User: How can a nanobody grip an exposed helix where acidic and polar side chains sit among small hydrophobic ones? The target is the BRCT domain of DNA ligase from Chlorobium chlorochromatii.

Target: QVNRNFEGMSLLFTGTLERYTRQQAAELVVERGGRVVESISKKTSLLVAGRDGGSKLDKAHKLGVRVISEDEFMGMM

Starting nanobody: DVQLVESGGGLVHPGGSLRLSCAASGRTDSIFASGWFRQAPGKDREFVAAITWALGRTYYADSVQGRFTISRDNDKNSVYLQMNSLKPEDTAVYYCAAIVEALISRSEEDYDYWGRGTQVTVSS

Structure prediction before any mutation:
């Protein structure tokens, strides 16, 4: 009975996550109705930034993409 | 590309068991989920079971729930289907398939790579 908290959303993961591998995190998103994207765009809903993921933060800011931490991602699940 | 090779099919009496194997080769690091489909003579190909590669989440068609078990061995790039309590209506060609996009699906059109199939016959 997995919720649909990411329904209609696209998420991008960057850097190294502490709790999940990128592949595990992708499965968690898909289970909850979301999509995982490999490139940031203005249509990206959330950038989930792990350790050393800062290279995409400037682009997220320029495109108006909300940046969240792994802890915030876990709270939204 | 990904190549899939099934094995383990054969002839078995009703109530018997078979274990199918699906060995993946090529760009196996791209596999998100693997599944089994089957096609009986004169019928459309139908979903049997699927497993996600990273978390190992499993999904089953209602007709096989409780009798079939899908599993995977990531070190061997292989997926298995343990089929117990086999019935004549399980007779079909069984196909292994894989999805390389972040997607979980019971629909054959979403699967990117397919094996050649292995025949399972359940008969007196």
């Amino acid at each position: 009975q997995v919720n649909r908290n990411f329904e209609g959303m696209s998420l991008l993961f960057t850097g190294t996550l502490e709790r999940y591998t990128r592949q595990q995190a992708a499965e968690l998103v898909v289970e909850r109705g979301g999509r995982v994207v490999e490139s940031i765009s203005k249509k990206t809903s959330l950038l989930v930034a792990g350790r050393d993921g800062g290279s995409k933060l400037d682009k997220a800011h320029k495109l108006g993409v909300r940046v969240i931490s792994e802890d915030e991602f876990m709270g939204m699940m | 590309d990904v190549q899939l090779v099934e094995s383990g099919g054969g002839l078995v009496h009703p109530g018997g068991s078979l274990r199918l194997s699906c060995a993946a080769s090529g760009r196996t690091d791209s596999i998100f989920a693997s599944g089994w489909f089957r096609q009986a003579p004169g019928k459309d190909r139908e979903f049997v079971a699927a497993i996600t590669w990273a978390l190992g989440r499993t999904y089953y068609a209602d007709s096989v729930q409780g009798r079939f078990t899908i599993s995977r061995d990531n070190d061997k790039n292989s997926v298995y289907l343990q089929m117990n309590s086999l019935k004549p209506e399980d007779t079909a060609v069984y196909y292994c398939a894989a999805i390389v996009e972040a997607l979980i699906s019971r629909s054959e059109e979403d699967y990117d790579y397919w094996g050649r199939g292995t025949q399972v016959t359940v008969s007196s």

Expert: It has to cover the hydrophobic surface while giving polar groups partners to replace the water they lose. All structures and binding effects here are computed, not measured, and may be mistaken.

With residues numbered sequentially, the binder's CDR2 holds target E27 through hydrogen bonds from the T52 side chain and the backbone of A54 and L55. Binder R57 forms a salt bridge with target E31. Binder F32 in CDR1 covers target A26, E27 and V30, and I104 in CDR3 also rests on V30.

User: How does the first trial, A to V at position 33 and R to H at position 57, compare with the start?

Expert: It probably outperforms it, and becomes the current lead. Binder position 33 has no steady contact either way. H57 still lies against target E31, with a hydrogen bond replacing the salt bridge. Binder Y59 and I104 now reach E31 too, and the W53 backbone bonds to target E27. The shorter histidine may let its neighbours close in, though neither mutation is tested alone.

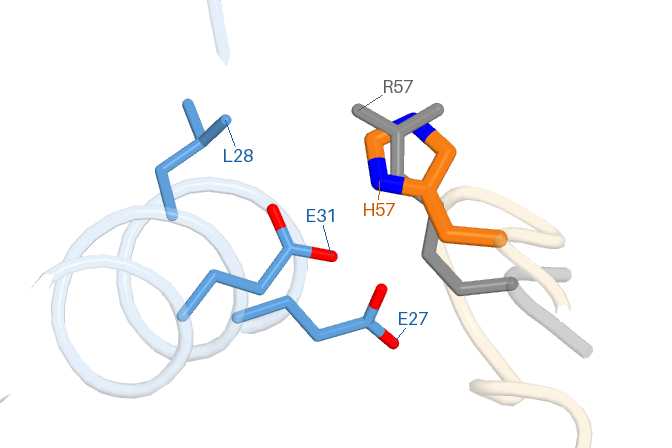
R to H at binder position 57 near target E27, L28 and E31, with the old side chain gray, the new one orange and target residues blue. Here and below, any dashes link polar atoms that lie close in one sampled model; a bond that most other predictions lack is treated as absent in the text.

User: Do I to V at position 31 and G to N at position 56 help or harm?

Expert: Neither, really, in the prediction, so the lead stays. Binder position 31 makes no steady contact, and N56 only grazes target E27, as glycine does.

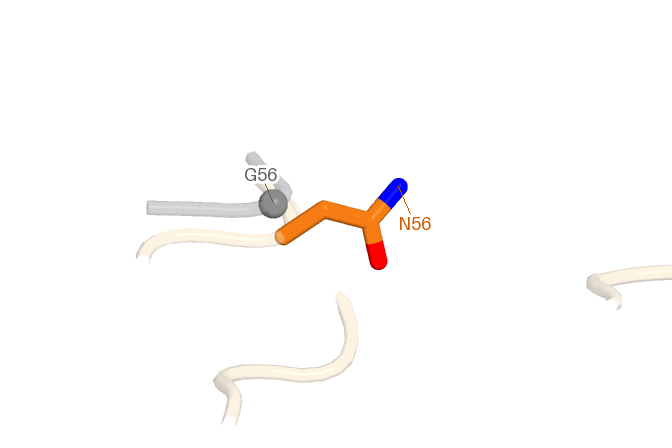
G to N at position 56, with no target residue close enough to draw.

User: Which way does binding move with F to K at position 32 and T to R at position 52?

Expert: Sharply downward, as modelled, and no reliable binding arrangement emerges. The binder gives up F32's cover of target A26 and E27, and T52's hydrogen bond to E27. Positive charges look attractive beside a glutamate, but these long chains may not fit.

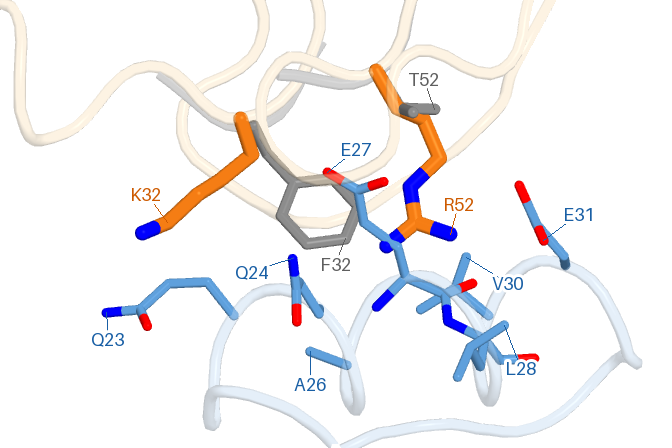
T to R at position 52 and F to K at position 32, laid onto the earlier pose near target A26, E27, V30 and E31.

User: How do F to E at position 32 and L to F at position 55 compare with the lead?

Expert: They probably underperform it by far, leaving the binder's placement uncertain. Glutamate would bring negative charge near target E27, while phenylalanine may crowd the spot where binder L55 nestles against target Q24, E27 and L28.

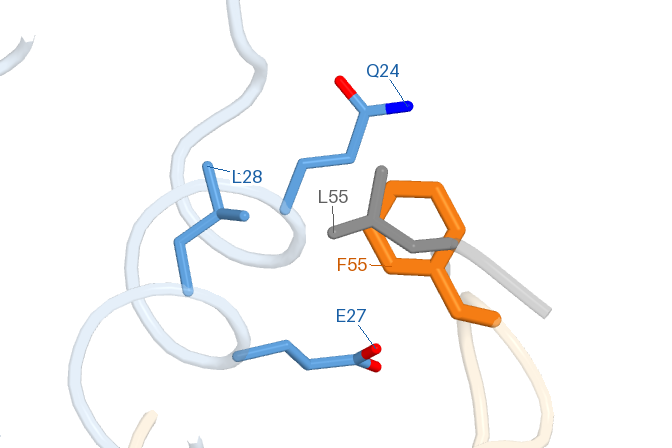
L to F at position 55 near target Q24, E27 and L28.

User: Do H to Y at position 57 and A to L at position 102 help or harm?

Expert: They are predicted to harm, badly. Binder Y57 still touches target E31 but loses the hydrogen bond, and I104 loses E31 as well. L102 reaches target A26 and V36, where alanine only brushes V30, and binder I31 and F32 pick up target Q23. The new contacts seem not to make up for the altered hold on E31.

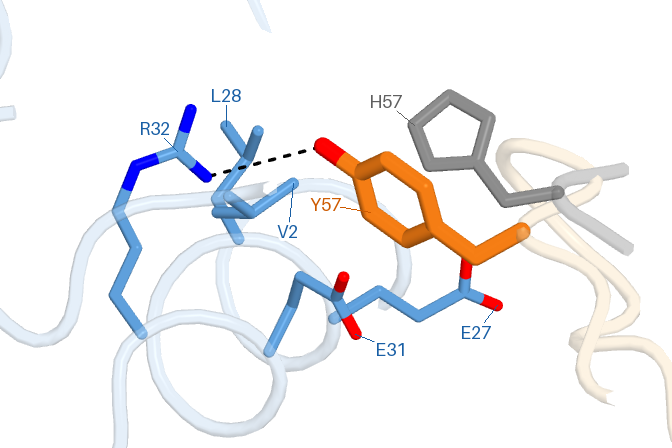
H to Y at position 57 near target E27, L28, E31 and R32.

User: What is the direction for T to V at position 52 and R to G at position 106?

Expert: Steeply downward in the prediction, with no dependable fit. Valine has nearly threonine's shape but no hydroxyl to offer target E27. Binder R106 has no steady contact, so the lost bond is the likelier cause, although glycine could also loosen CDR3.

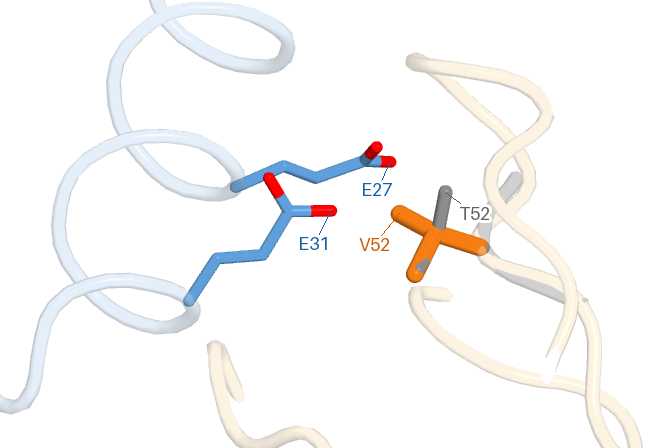
T to V at position 52, laid onto the earlier pose near target E27 and E31.

User: How do T to R at position 52 and L to N at position 55 measure up?

Expert: They probably fall far short of the lead, and the complex cannot be modelled with confidence. Arginine replaces the binder's compact partner for target E27, and polar asparagine is a poor substitute for leucine against target L28.

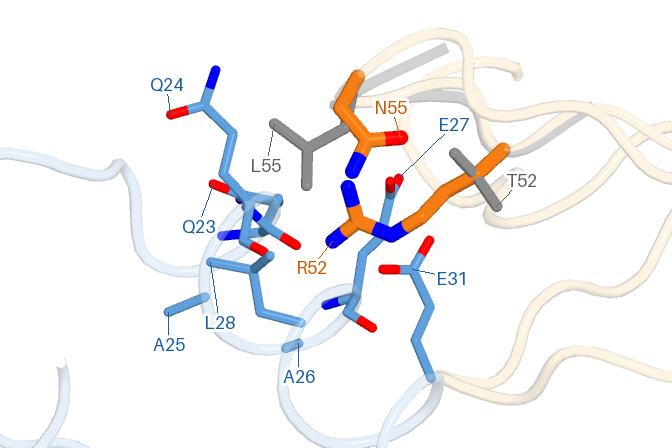
L to N at position 55 and T to R at position 52, laid onto the earlier pose near target Q24, E27, L28 and E31.

User: Do H to N at position 57 and I to L at position 104 help or harm?

Expert: Heavy harm is expected. Binder N57 keeps both the contact and the hydrogen bond with target E31, but L104 only skims target V30 and E31, where isoleucine sits firmly. That suggests the branching of the side chain matters, though asparagine may contribute.

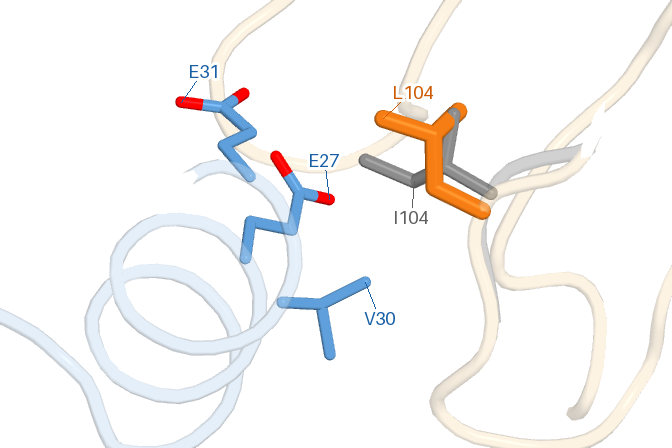
I to L at position 104 near target E27, V30 and E31.

User: Which direction for T to K at position 52 and I to H at position 104?

Expert: Predicted binding drops steeply, with no trustworthy placement. Lysine may be too long to reproduce T52's bond to target E27, and histidine puts a polar ring where isoleucine meets target V30.

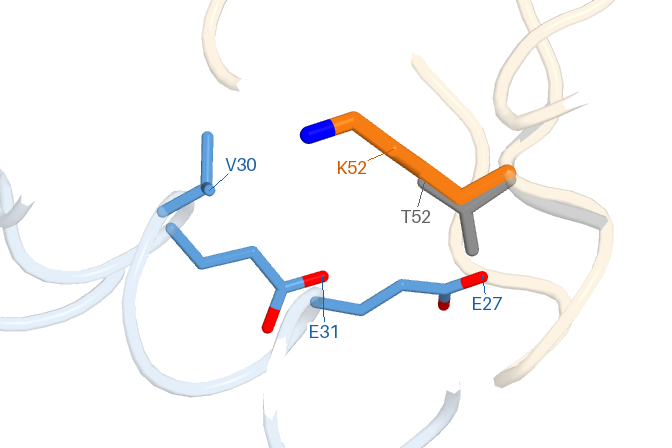
T to K at position 52, laid onto the earlier pose near target E27, V30 and E31.

User: How do T to Y at position 52 and Y to N at position 59 compare?

Expert: They probably underperform the lead. Binder Y52 lies across target E27 and E31 and bonds to the E31 backbone, but the hydrogen bond to E27 goes. N59 loses tyrosine's bond to E31. Binder I31 gains a backbone bond to target Q23, while A54 no longer nestles against E27, nor I104 against E31. The ring seems to be accommodated at a cost to its neighbours.

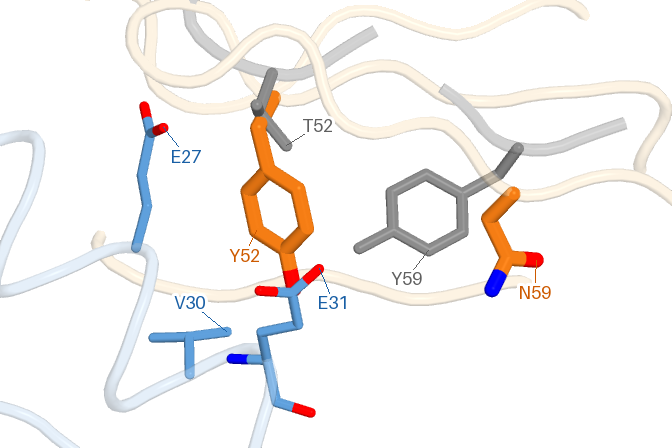
T to Y at position 52 and Y to N at position 59 near target E27, V30 and E31.

User: Do F to W at position 32 and L to F at position 103 help or harm?

Expert: They harm greatly, by prediction, and no convincing complex forms. Binder F32 rests on target A26 and E27, and L103 just brushes target V30. Larger rings may hold the binder away from the helix.

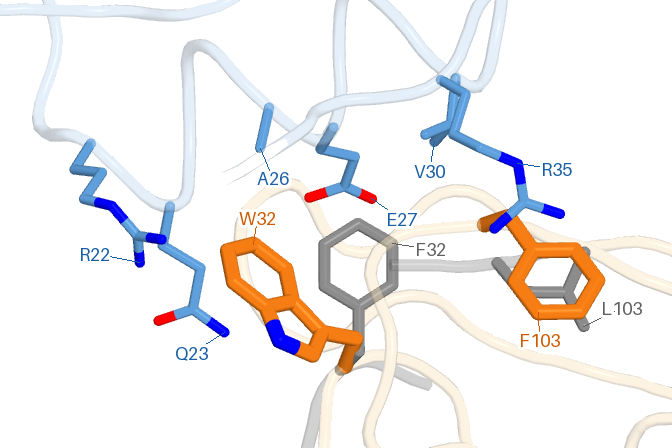
F to W at position 32 and L to F at position 103 near target Q23, A26, E27 and V30.

User: Which way does binding go with E to K at position 101 and S to V at position 107?

Expert: Upward: predicted binding improves, and this becomes the current lead. Neither CDR3 position touches the target steadily before or after, so contacts don't explain it. A more positive binder might suit the acidic site, or the loop might settle differently.

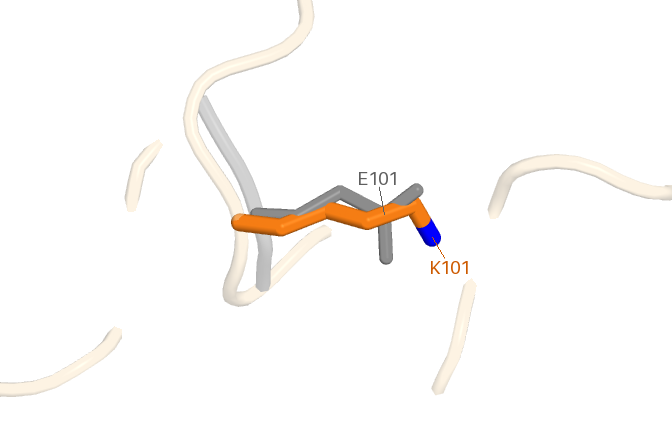
E to K at position 101, with no target residue close enough to draw.

User: How do L to R at position 55 and I to Y at position 104 compare with the new lead?

Expert: They probably do far worse, with no reliable arrangement. The binder's aliphatic contacts with target L28 and V30 give way to a charged chain and a bulky ring.

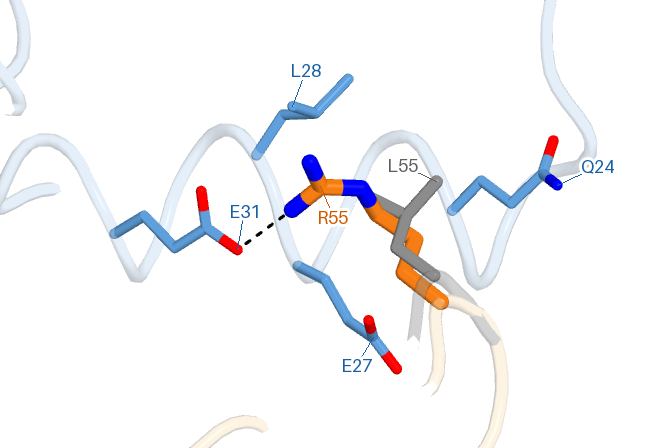
L to R at position 55 near target Q24, E27, L28 and E31.

User: Do W to K at position 53 and L to R at position 55 help or harm?

Expert: They are expected to harm. Binder K53 keeps the backbone bond to target E27. R55 retains leucine's contacts and adds a salt bridge with target E31, but it approaches the like charge of target R32, and binder Y59 loses its bond to E31. Since R55 yields a modelled complex here, Y104 may explain the previous trial's larger drop.

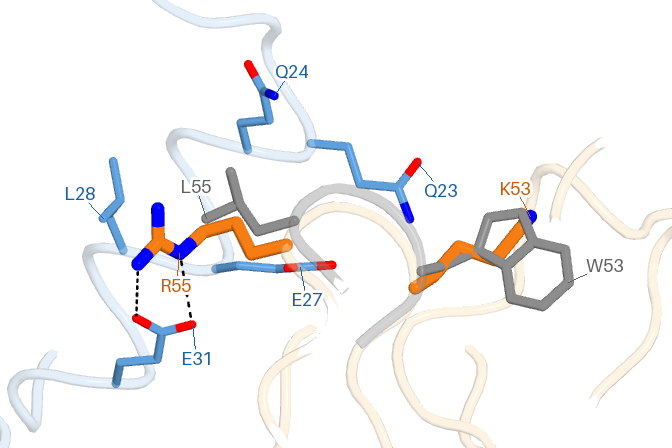
L to R at position 55 and W to K at position 53 near target Q24, E27, L28 and E31.

User: What is the direction for F to I at position 32 and I to A at position 104?

Expert: Far downward, as computed, and the binder's position becomes uncertain. Binder F32 and I104 both cover target V30, so shrinking them together probably leaves that hydrophobic patch poorly filled.

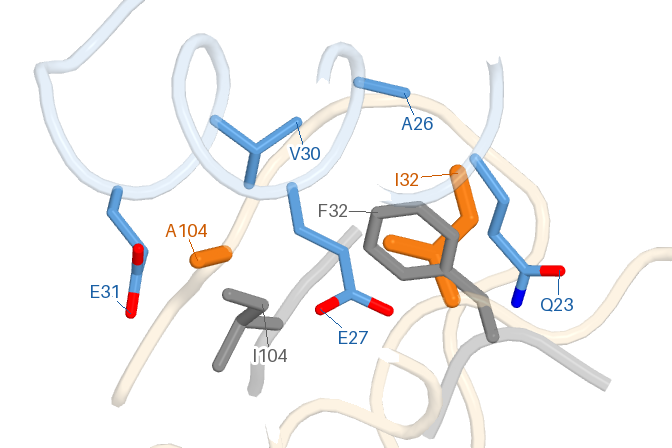
F to I at position 32 and I to A at position 104, laid onto the earlier pose near target A26, E27, V30 and E31.

User: How do F to Y at position 32 and L to I at position 103 compare?

Expert: They probably underperform the lead by a wide margin. Binder position 103 still only grazes target V30. Y32 keeps target A26 but trades E27 and V30 for Q23, suggesting that the added hydroxyl displaces the ring.

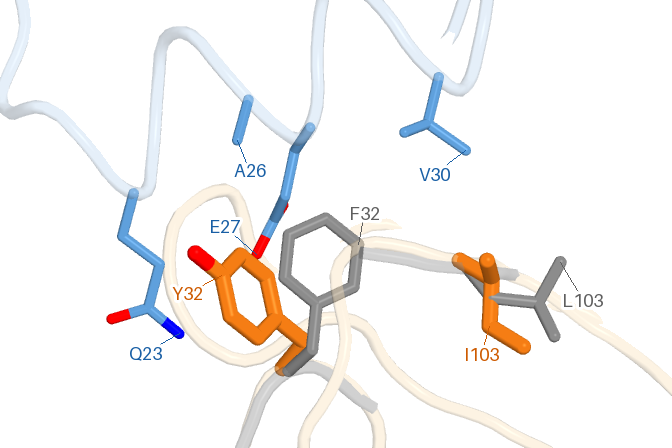
F to Y at position 32 and L to I at position 103 near target Q23, A26, E27 and V30.

User: Which design is best overall?

Expert: The one carrying A to V at position 33, R to H at position 57, E to K at position 101 and S to V at position 107. It is predicted to bind far better than the start, with moderate confidence in the interface.

Final nanobody: DVQLVESGGGLVHPGGSLRLSCAASGRTDSIFVSGWFRQAPGKDREFVAAITWALGHTYYADSVQGRFTISRDNDKNSVYLQMNSLKPEDTAVYYCAAIVKALISRVEEDYDYWGRGTQVTVSS

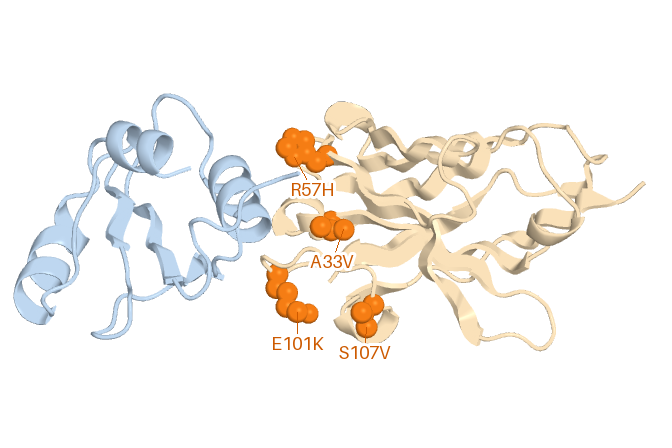
The final complex, with the target pale blue, the binder pale orange and side chains that differ from the start as orange spheres.

User: What does this target want from a binder?

Expert: The predictions favor surrounding target E27 with hydrogen bonds, from a small hydroxyl side chain at binder position 52 and the backbone of positions 53 to 55. They favor H57 and Y59 as hydrogen-bonding partners for target E31. Close hydrophobic fits complete the site: binder F32 over target A26 and V30, L55 against target L28, and I104 on target V30.

They disfavor added charge or bulk at binder positions 32, 52 and 55, and every variant replacing I104 fares far worse, even with leucine. Because the mutations come in pairs, these individual preferences remain inferences. The modelled gains keep F32, T52, L55 and I104 intact and change positions around them.